Researcher: This site on a DUF4406 domain-containing protein mixes aromatic and aliphatic side chains with charged ones, so a binder has to cover greasy surface without stranding a charge away from water.

The target is: MTDKPMLILIAGPYRSGTDGDPQAMASNLARLEAAAWPVFAAGHVPVIGEWVALPVLRSAGAGPTDPLADQVLYPTAERLLAHCDAVLRLPGDSTGADQDVATARRRGLPIYHDANEIPRRTPQETA

The starting design, an 85-residue minibinder, is: DDDEDEDLIIFQALAYAIFSLFLRNKERAKDPEAFGEEFKRSFEVIEEKAENDPDLSDEAKEEFAYQLDRMKQRLDELIEELKKR

Here is the predicted structure of the unmutated complex.
Amino acid sequence: MTDKPMLILIAGPYRSGTDGDPQAMASNLARLEAAAWPVFAAGHVPVIGEWVALPVLRSAGAGPTDPLADQVLYPTAERLLAHCDAVLRLPGDSTGADQDVATARRRGLPIYHDANEIPRRTPQETA
Amino acid sequence: DDDEDEDLIIFQALAYAIFSLFLRNKERAKDPEAFGEEFKRSFEVIEEKAENDPDLSDEAKEEFAYQLDRMKQRLDELIEELKKR
């Protein structure tokens, strides 16, 4: 446990199990985003790989079901994770999230499976 | 082979995402000044990560620091608006 804020990657399903359905992917992203506030309320900096990777993909003229998507999404997530201090792995099957967890394990980073497991940093506003 | 400064794009997207989180949640603040300071602390974390990134050029680090300063200035303006309410 540390008093300094962590950059925490929220990892979970986005494309997995959707068969490319845009509404199912949007629902998965909303679930990832719903975890951001609990991470922030614990005193840390939340990040979702899709927040970073989807704009990169869009700037290349592609969407998440484009054949190029894996060539952008996975390297972008890998570069992002290199800066993170921990991973929050949300439930559900996801190749990308499994890769994120594997990378975090190799680096010896904390891996949380529920926001309640994240050590709370002392918030300045409540002291 | 790859875009130079791809990490710059990553940091810019992350900064934007954090600023968007502030915008979505600023009405929940009990103490606007303390709330804003916590988000500025998040920008400082991100800036420190960028400053320590060996794959960013000095020029890219300077550009990102400038962009974060502009975001912090905008955040301060929004905090002042919240304090008047």
């Amino acid at each position: 446990m540390t008093d300094k804020p962590m950059l925490i990657l929220i990892a979970g399903p986005y494309r997995s199990g959707t068969d490319g359905d845009p509404q199912a992917m949007a629902s998965n992203l909303a679930r990832l985003e719903a975890a951001a506030w609990p991470v922030f309320a614990a005193g840390h900096v939340p990040v979702i790989g899709e927040w970073v990777a989807l704009p990169v993909l869009r700037s290349a003229g592609a969407g998440p079901t484009d054949p190029l998507a894996d060539q952008v999404l996975y390297p972008t997530a890998e570069r992002l994770l290199a800066h993170c201090d921990a991973v929050l792995r949300l439930p559900g099957d996801s190749t990308g999230a499994d890769q994120d967890v594997a990378t975090a394990r190799r680096r010896g980073l904390p891996i949380y499976h529920d926001a309640n497991e994240i050590p709370r940093r002392t918030p300045q506003e409540t002291a | 082979d790859d875009d130079e400064d791809e990490d710059l794009i990553i940091f810019q997207a992350l900064a934007y995402a954090i600023f968007s989180l502030f915008l979505r949640n600023k009405e929940r603040a009990k103490d606007p000044e303390a709330f804003g300071e916590e988000f500025k602390r998040s920008f400082e974390v991100i800036e420190e990560k960028a400053e320590n990134d060996p794959d960013l050029s000095d020029e890219a680090k300077e550009e990102f620091a400038y962009q974060l300063d502009r975001m912090k200035q905008r955040l301060d303006e929004l905090i002042e608006e919240l304090k008047k309410r």

Modeller: The structures are computer models, and every effect on binding is predicted from them, not measured. The binder meets the target mainly through two helices, and each candidate is compared with the best design so far.

Researcher: What happens with A13L and A17P together, in the first helix?

Modeller: The pair is predicted to be harmless, but brings no gain and is not kept. Leu13 retains alanine's contact with target Val52 and reaches target Pro55, while Pro17 lies against target Trp51 as Ala17 does. Proline usually strains a helix, so opposing effects may cancel, but they cannot be separated here.

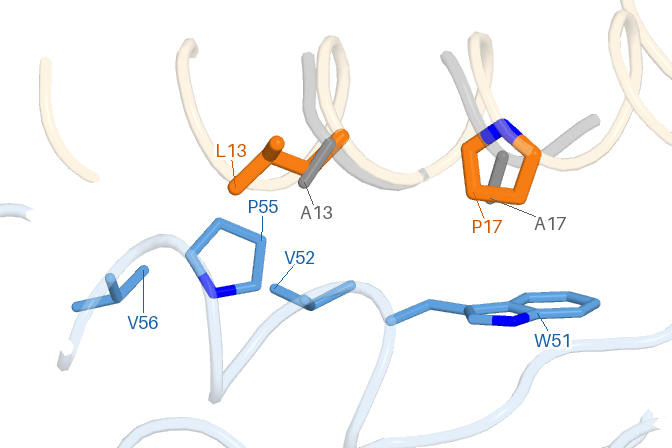
A13L and A17P near target Trp51, Val52 and Pro55, with old side chains gray, new ones orange and target residues blue. Each close-up shows one of several predicted models, with close polar atoms joined by dashes; the text follows the consensus of the predictions, so the two can differ.

Researcher: And L14F, in the same helix?

Modeller: The modelled interface deteriorates sharply. Leu14 rests on the target's strand residues Leu7 and Val47. Phenylalanine keeps both and adds target Leu80, but binder Arg41 loses target Pro5. The rigid ring may be too bulky to fit without shifting the binder. Leucine stays.

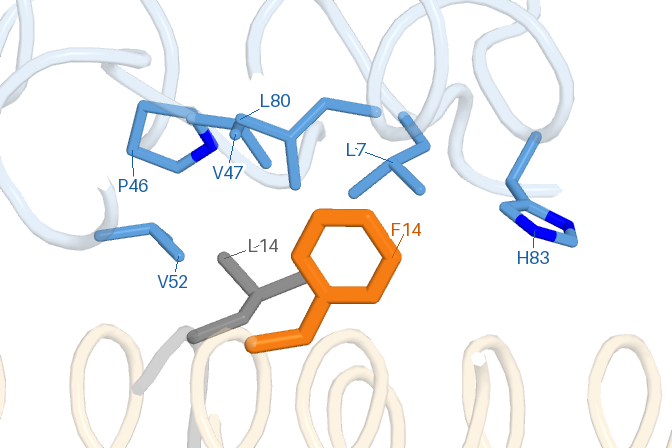
L14F among target Leu7, Val47 and Leu80.

Researcher: What about F35Y, in the second helix?

Modeller: The prediction is essentially unchanged, so Phe35 remains. Either ring contacts target Trp37, and tyrosine also meets target Phe40. There seems to be room for the hydroxyl, but no reward for it.

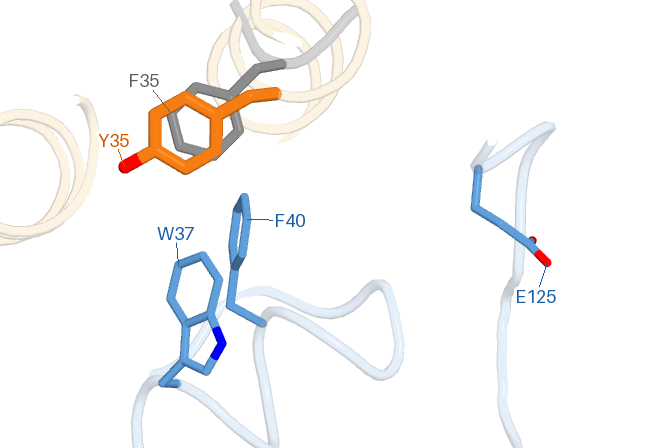
F35Y beside target Trp37 and Phe40.

Researcher: How does L14K fare?

Modeller: It is predicted to be very harmful and is dropped. This candidate cannot be placed reliably on the target, so its contacts are unknown. Burying a charge where leucine covers target Leu7 and Val47 would probably be costly. Taken with the phenylalanine result, that suggests both shape and hydrophobicity matter here.

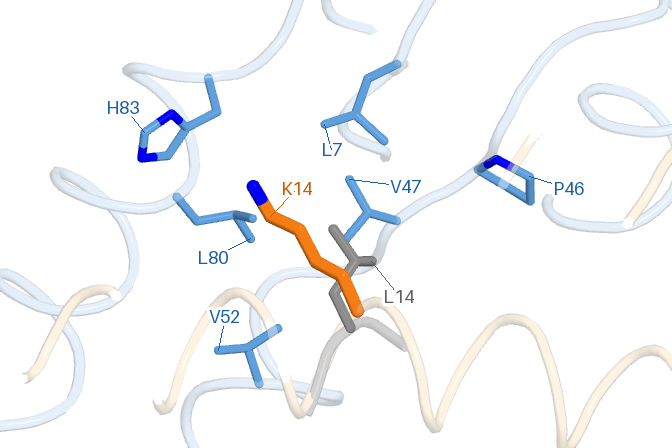
L14K laid onto the earlier design's pose, near target Leu7 and Val47.

Researcher: What does N25Q do, farther along the first helix?

Modeller: The modelled interface holds steady, and the mutation is not adopted. Both amides lie against target Trp37, so the extra methylene apparently matters little. Elsewhere, binder Ile46 settles onto target Val45 without evident benefit.

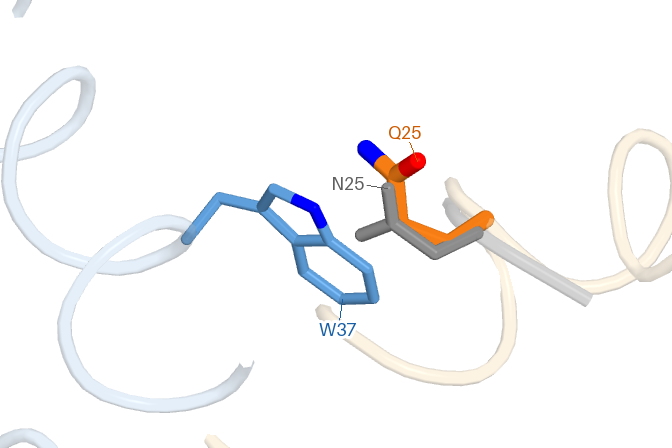
N25Q next to target Trp37.

Researcher: And F35I with V45P, both in the binder's second helix?

Modeller: Together they are predicted to do great harm, and neither is kept. Ile35 still touches target Trp37. Binder Val45 contacts target Pro5 and Val45, whereas proline meets target Leu7 instead, and binder Arg41 also loses target Pro5. Proline lacks the backbone hydrogen a helix needs, which makes it a suspect, but losing the aromatic ring could contribute too.

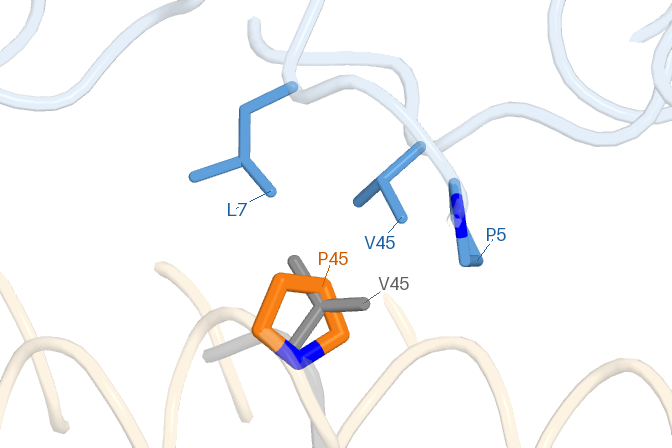
The binder's V45P near target Pro5, Leu7 and Val45.

Researcher: What about the neighbouring mutation, I46R?

Modeller: The modelled interface deteriorates badly, so Ile46 stays. Isoleucine only grazes target Val45, and the arginine candidate has no trustworthy pose, so the contacts do not explain a loss this large. A long, charged side chain might disturb the binder's own packing.

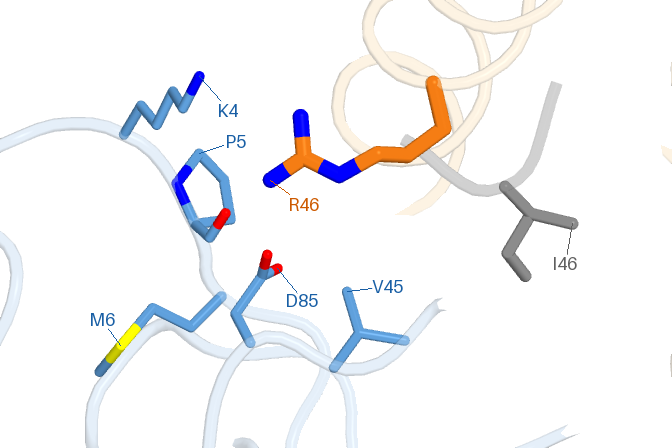
I46R laid onto the earlier design's pose, near target Pro5, Val45 and Asp85.

Researcher: Back in the first helix, how do I10V and F11I do together?

Modeller: They are predicted to be harmful and are discarded. Val10 keeps isoleucine's contact with target Val52 but trades target Arg79 for Leu80. Phe11 leans on target His83, which Ile11 hardly reaches. Smaller side chains may cover this patch less well, though neither mutation can be blamed alone.

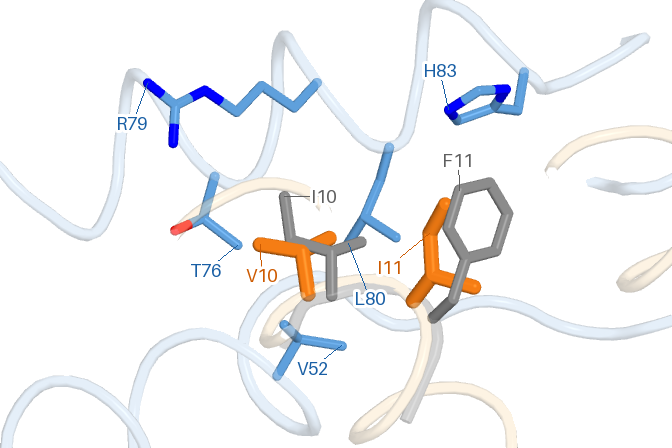
I10V and F11I facing target Val52, Arg79, Leu80 and His83.

Researcher: What does S42I do in the second helix?

Modeller: The modelled interface deteriorates, and serine is retained. Ser42 sits against target Val45, and isoleucine adds target Phe40, as does binder Phe35. However, binder Arg41 loses target Pro5, and binder Val45 loses target Val45. The branched side chain may prop this helix away from the surface.

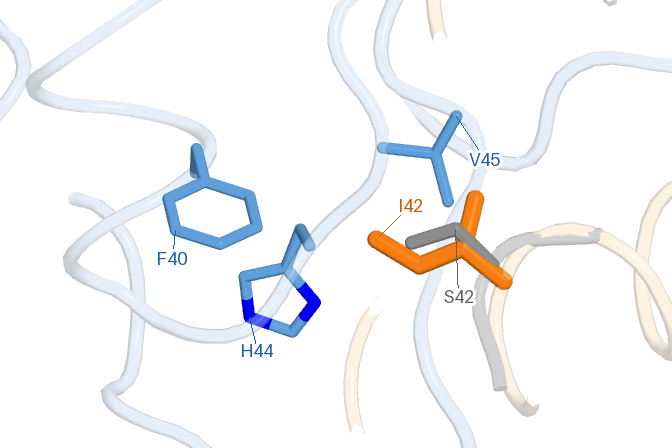
S42I beside target Phe40 and Val45.

Researcher: And D7R, early in the first helix?

Modeller: That charge reversal is predicted to be harmful, so Asp7 stays. Aspartate only brushes target Arg79 and His83, and arginine finds no consistent partner. Charges act at a distance, so repulsion from target Arg79 is a plausible cause.

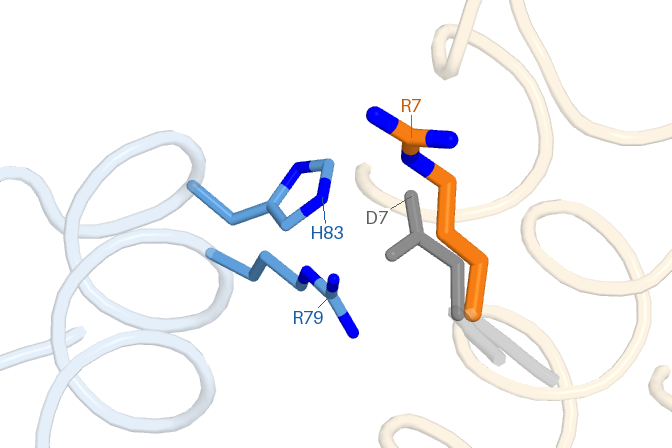
D7R near target Arg79 and His83.

Researcher: How about F11W?

Modeller: The modelled interface improves, making this the best design so far. Tryptophan lies against target His83 as phenylalanine does, and its broader ring may cover the histidine better. Elsewhere, binder Ile46 gains contact with target Val45, while binder Glu6 stops packing against target Arg79.

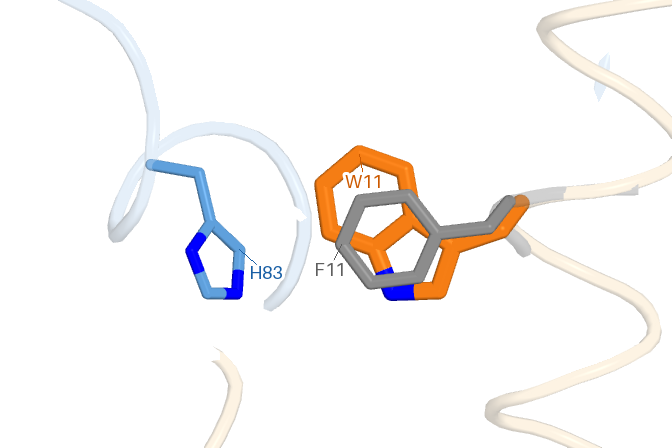
F11W against target His83.

Researcher: With Trp11 carried forward, what does S42Y do?

Modeller: It is predicted to be severely harmful and is rejected. Beyond serine's contact with target Val45, tyrosine reaches target Pro5, Phe40, Gly43 and His44, and hydrogen-bonds to the backbone of Phe40 and His44. Yet binder Val45 and Ile46 both lose target Val45, and binder Arg28 loses target Trp37. As with isoleucine, bulk here seems to gain local contacts at the expense of the wider fit.

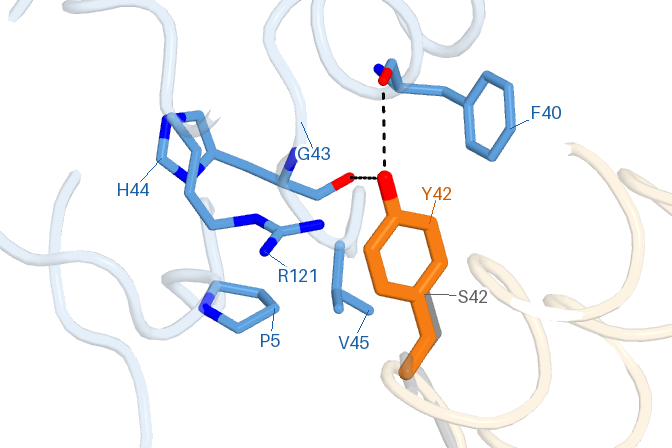
S42Y among target Pro5, Phe40, Gly43, His44 and Val45.

Researcher: And I10M?

Modeller: This mutation is predicted to be helpful and joins Trp11 in the best design so far. In this background, isoleucine and methionine both touch target Val52, Arg79 and Leu80, and with methionine binder Arg28 loses target Trp37. The contacts therefore do not explain the gain. Perhaps the flexible, unbranched chain fits the same neighbours more comfortably.

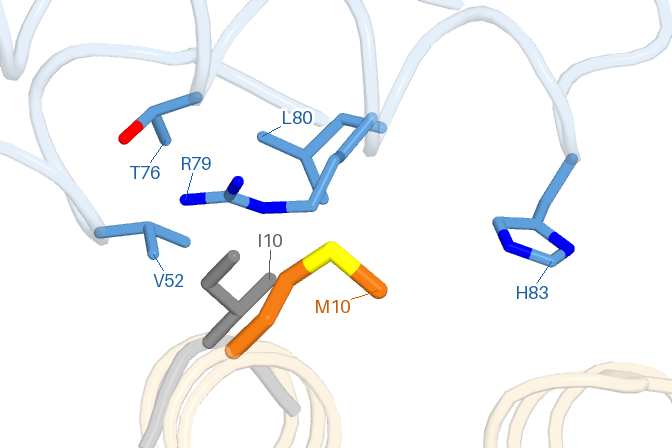
I10M among target Val52, Arg79 and Leu80.

Researcher: What happens with I18E, in the first helix?

Modeller: It is predicted to be harmless, though no better, and is not kept. Ile18 contacts target Val45 and Pro46, while glutamate keeps only Pro46. Meanwhile binder Asp7 gains target Arg79, and binder Phe35 gains target Phe40. The position may be exposed enough for the carboxylate to stay hydrated.

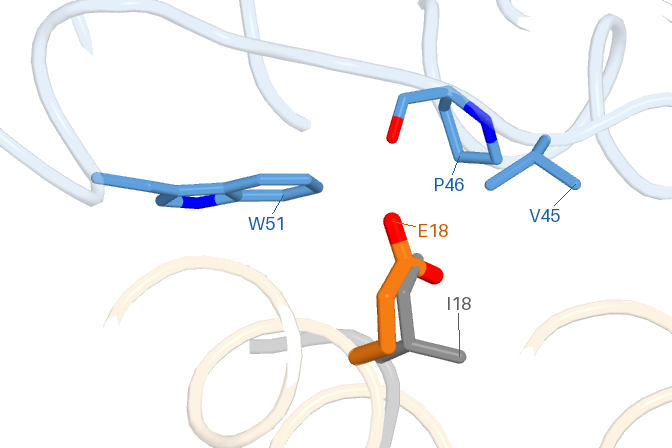
I18E near target Val45, Pro46 and Trp51.

Researcher: And I18L?

Modeller: The modelled interface is about as good as before, so Ile18 remains. Leucine keeps target Val45 and Pro46. Binder Phe35 gains target Phe40, while binder Ile46 loses target Val45. Position 18 appears to tolerate quite different side chains.

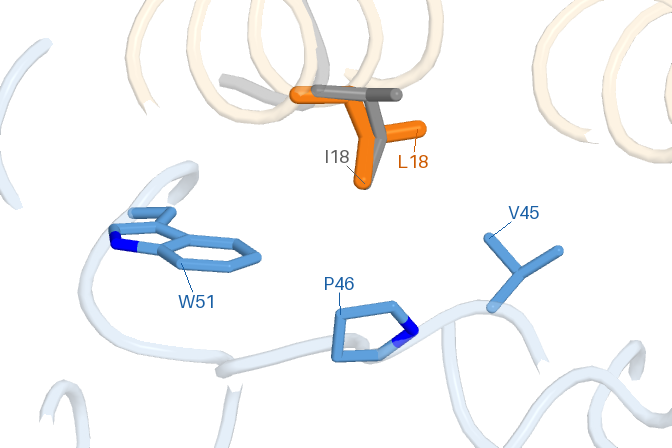
I18L near target Val45, Pro46 and Trp51.

Researcher: What about A13L in the first helix with E38K in the second?

Modeller: The modelled interface improves, and both are kept. Leu13 again extends from target Val52 to Pro55. Glu38 contacts target Phe40 and forms a salt bridge with target Arg121, whereas Lys38 merely skims target Ala41. Binder Ile18 and Leu21 gain target Trp51, and binder Arg24 pairs with target Glu33. In exchange, binder Ile18 loses target Val45, binder Arg41 loses target Pro5, and binder Lys49 loses its hydrogen bond to the backbone of target His83.

The first helix may be settling more closely onto the target. Neither mutation can take the credit alone, since Leu13 otherwise appears only with Pro17 and Lys38 is never isolated.

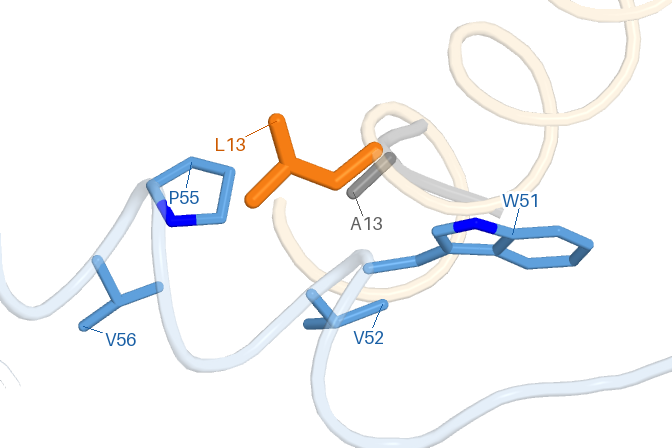
A13L near target Trp51, Val52, Pro55 and Val56.

Researcher: Which design comes out best overall?

Modeller: The one carrying I10M, F11W, A13L and E38K. Its interface is modelled with confidence and is predicted to be far better than the starting one.

Its sequence is: DDDEDEDLIMWQLLAYAIFSLFLRNKERAKDPEAFGEKFKRSFEVIEEKAENDPDLSDEAKEEFAYQLDRMKQRLDELIEELKKR

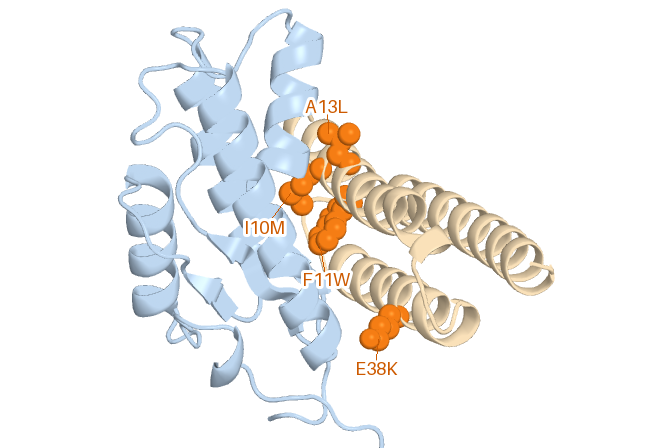
The whole final complex, with the target pale blue, the binder pale orange and the side chains that differ from the start as orange spheres.

Researcher: So what does this target want from a binder?

Modeller: The predictions favor a closely fitted hydrophobic face. On the first helix, that means flexible Met10 against target Val52, Arg79 and Leu80, a broad aromatic at 11 against target His83, and leucine at 14 against target Val47 and Trp51. Binder Leu13 covers target Val52 and Pro55, although its support comes only in combination with Lys38. Binder Ala17, Ile18 and Leu21 gather around target Trp51.

On the second helix, Phe35 and Phe39 cover the target's Trp37 and Phe40 patch, while small Ser42 and aliphatic Val45 and Ile46 meet target Val45. Complementary charges line the edges: binder Glu6 and Asp7 with target Arg79, binder Arg24 with target Glu33, and binder Lys49 with target Asp85.

The predictions allow some latitude at binder positions 18, 25 and 35. They disfavor phenylalanine or lysine at 14, bulk at 42, arginine at 7 or 46, and the pairs I10V with F11I and F35I with V45P. A larger side chain seems worthwhile only where the rest of the interface can stay seated.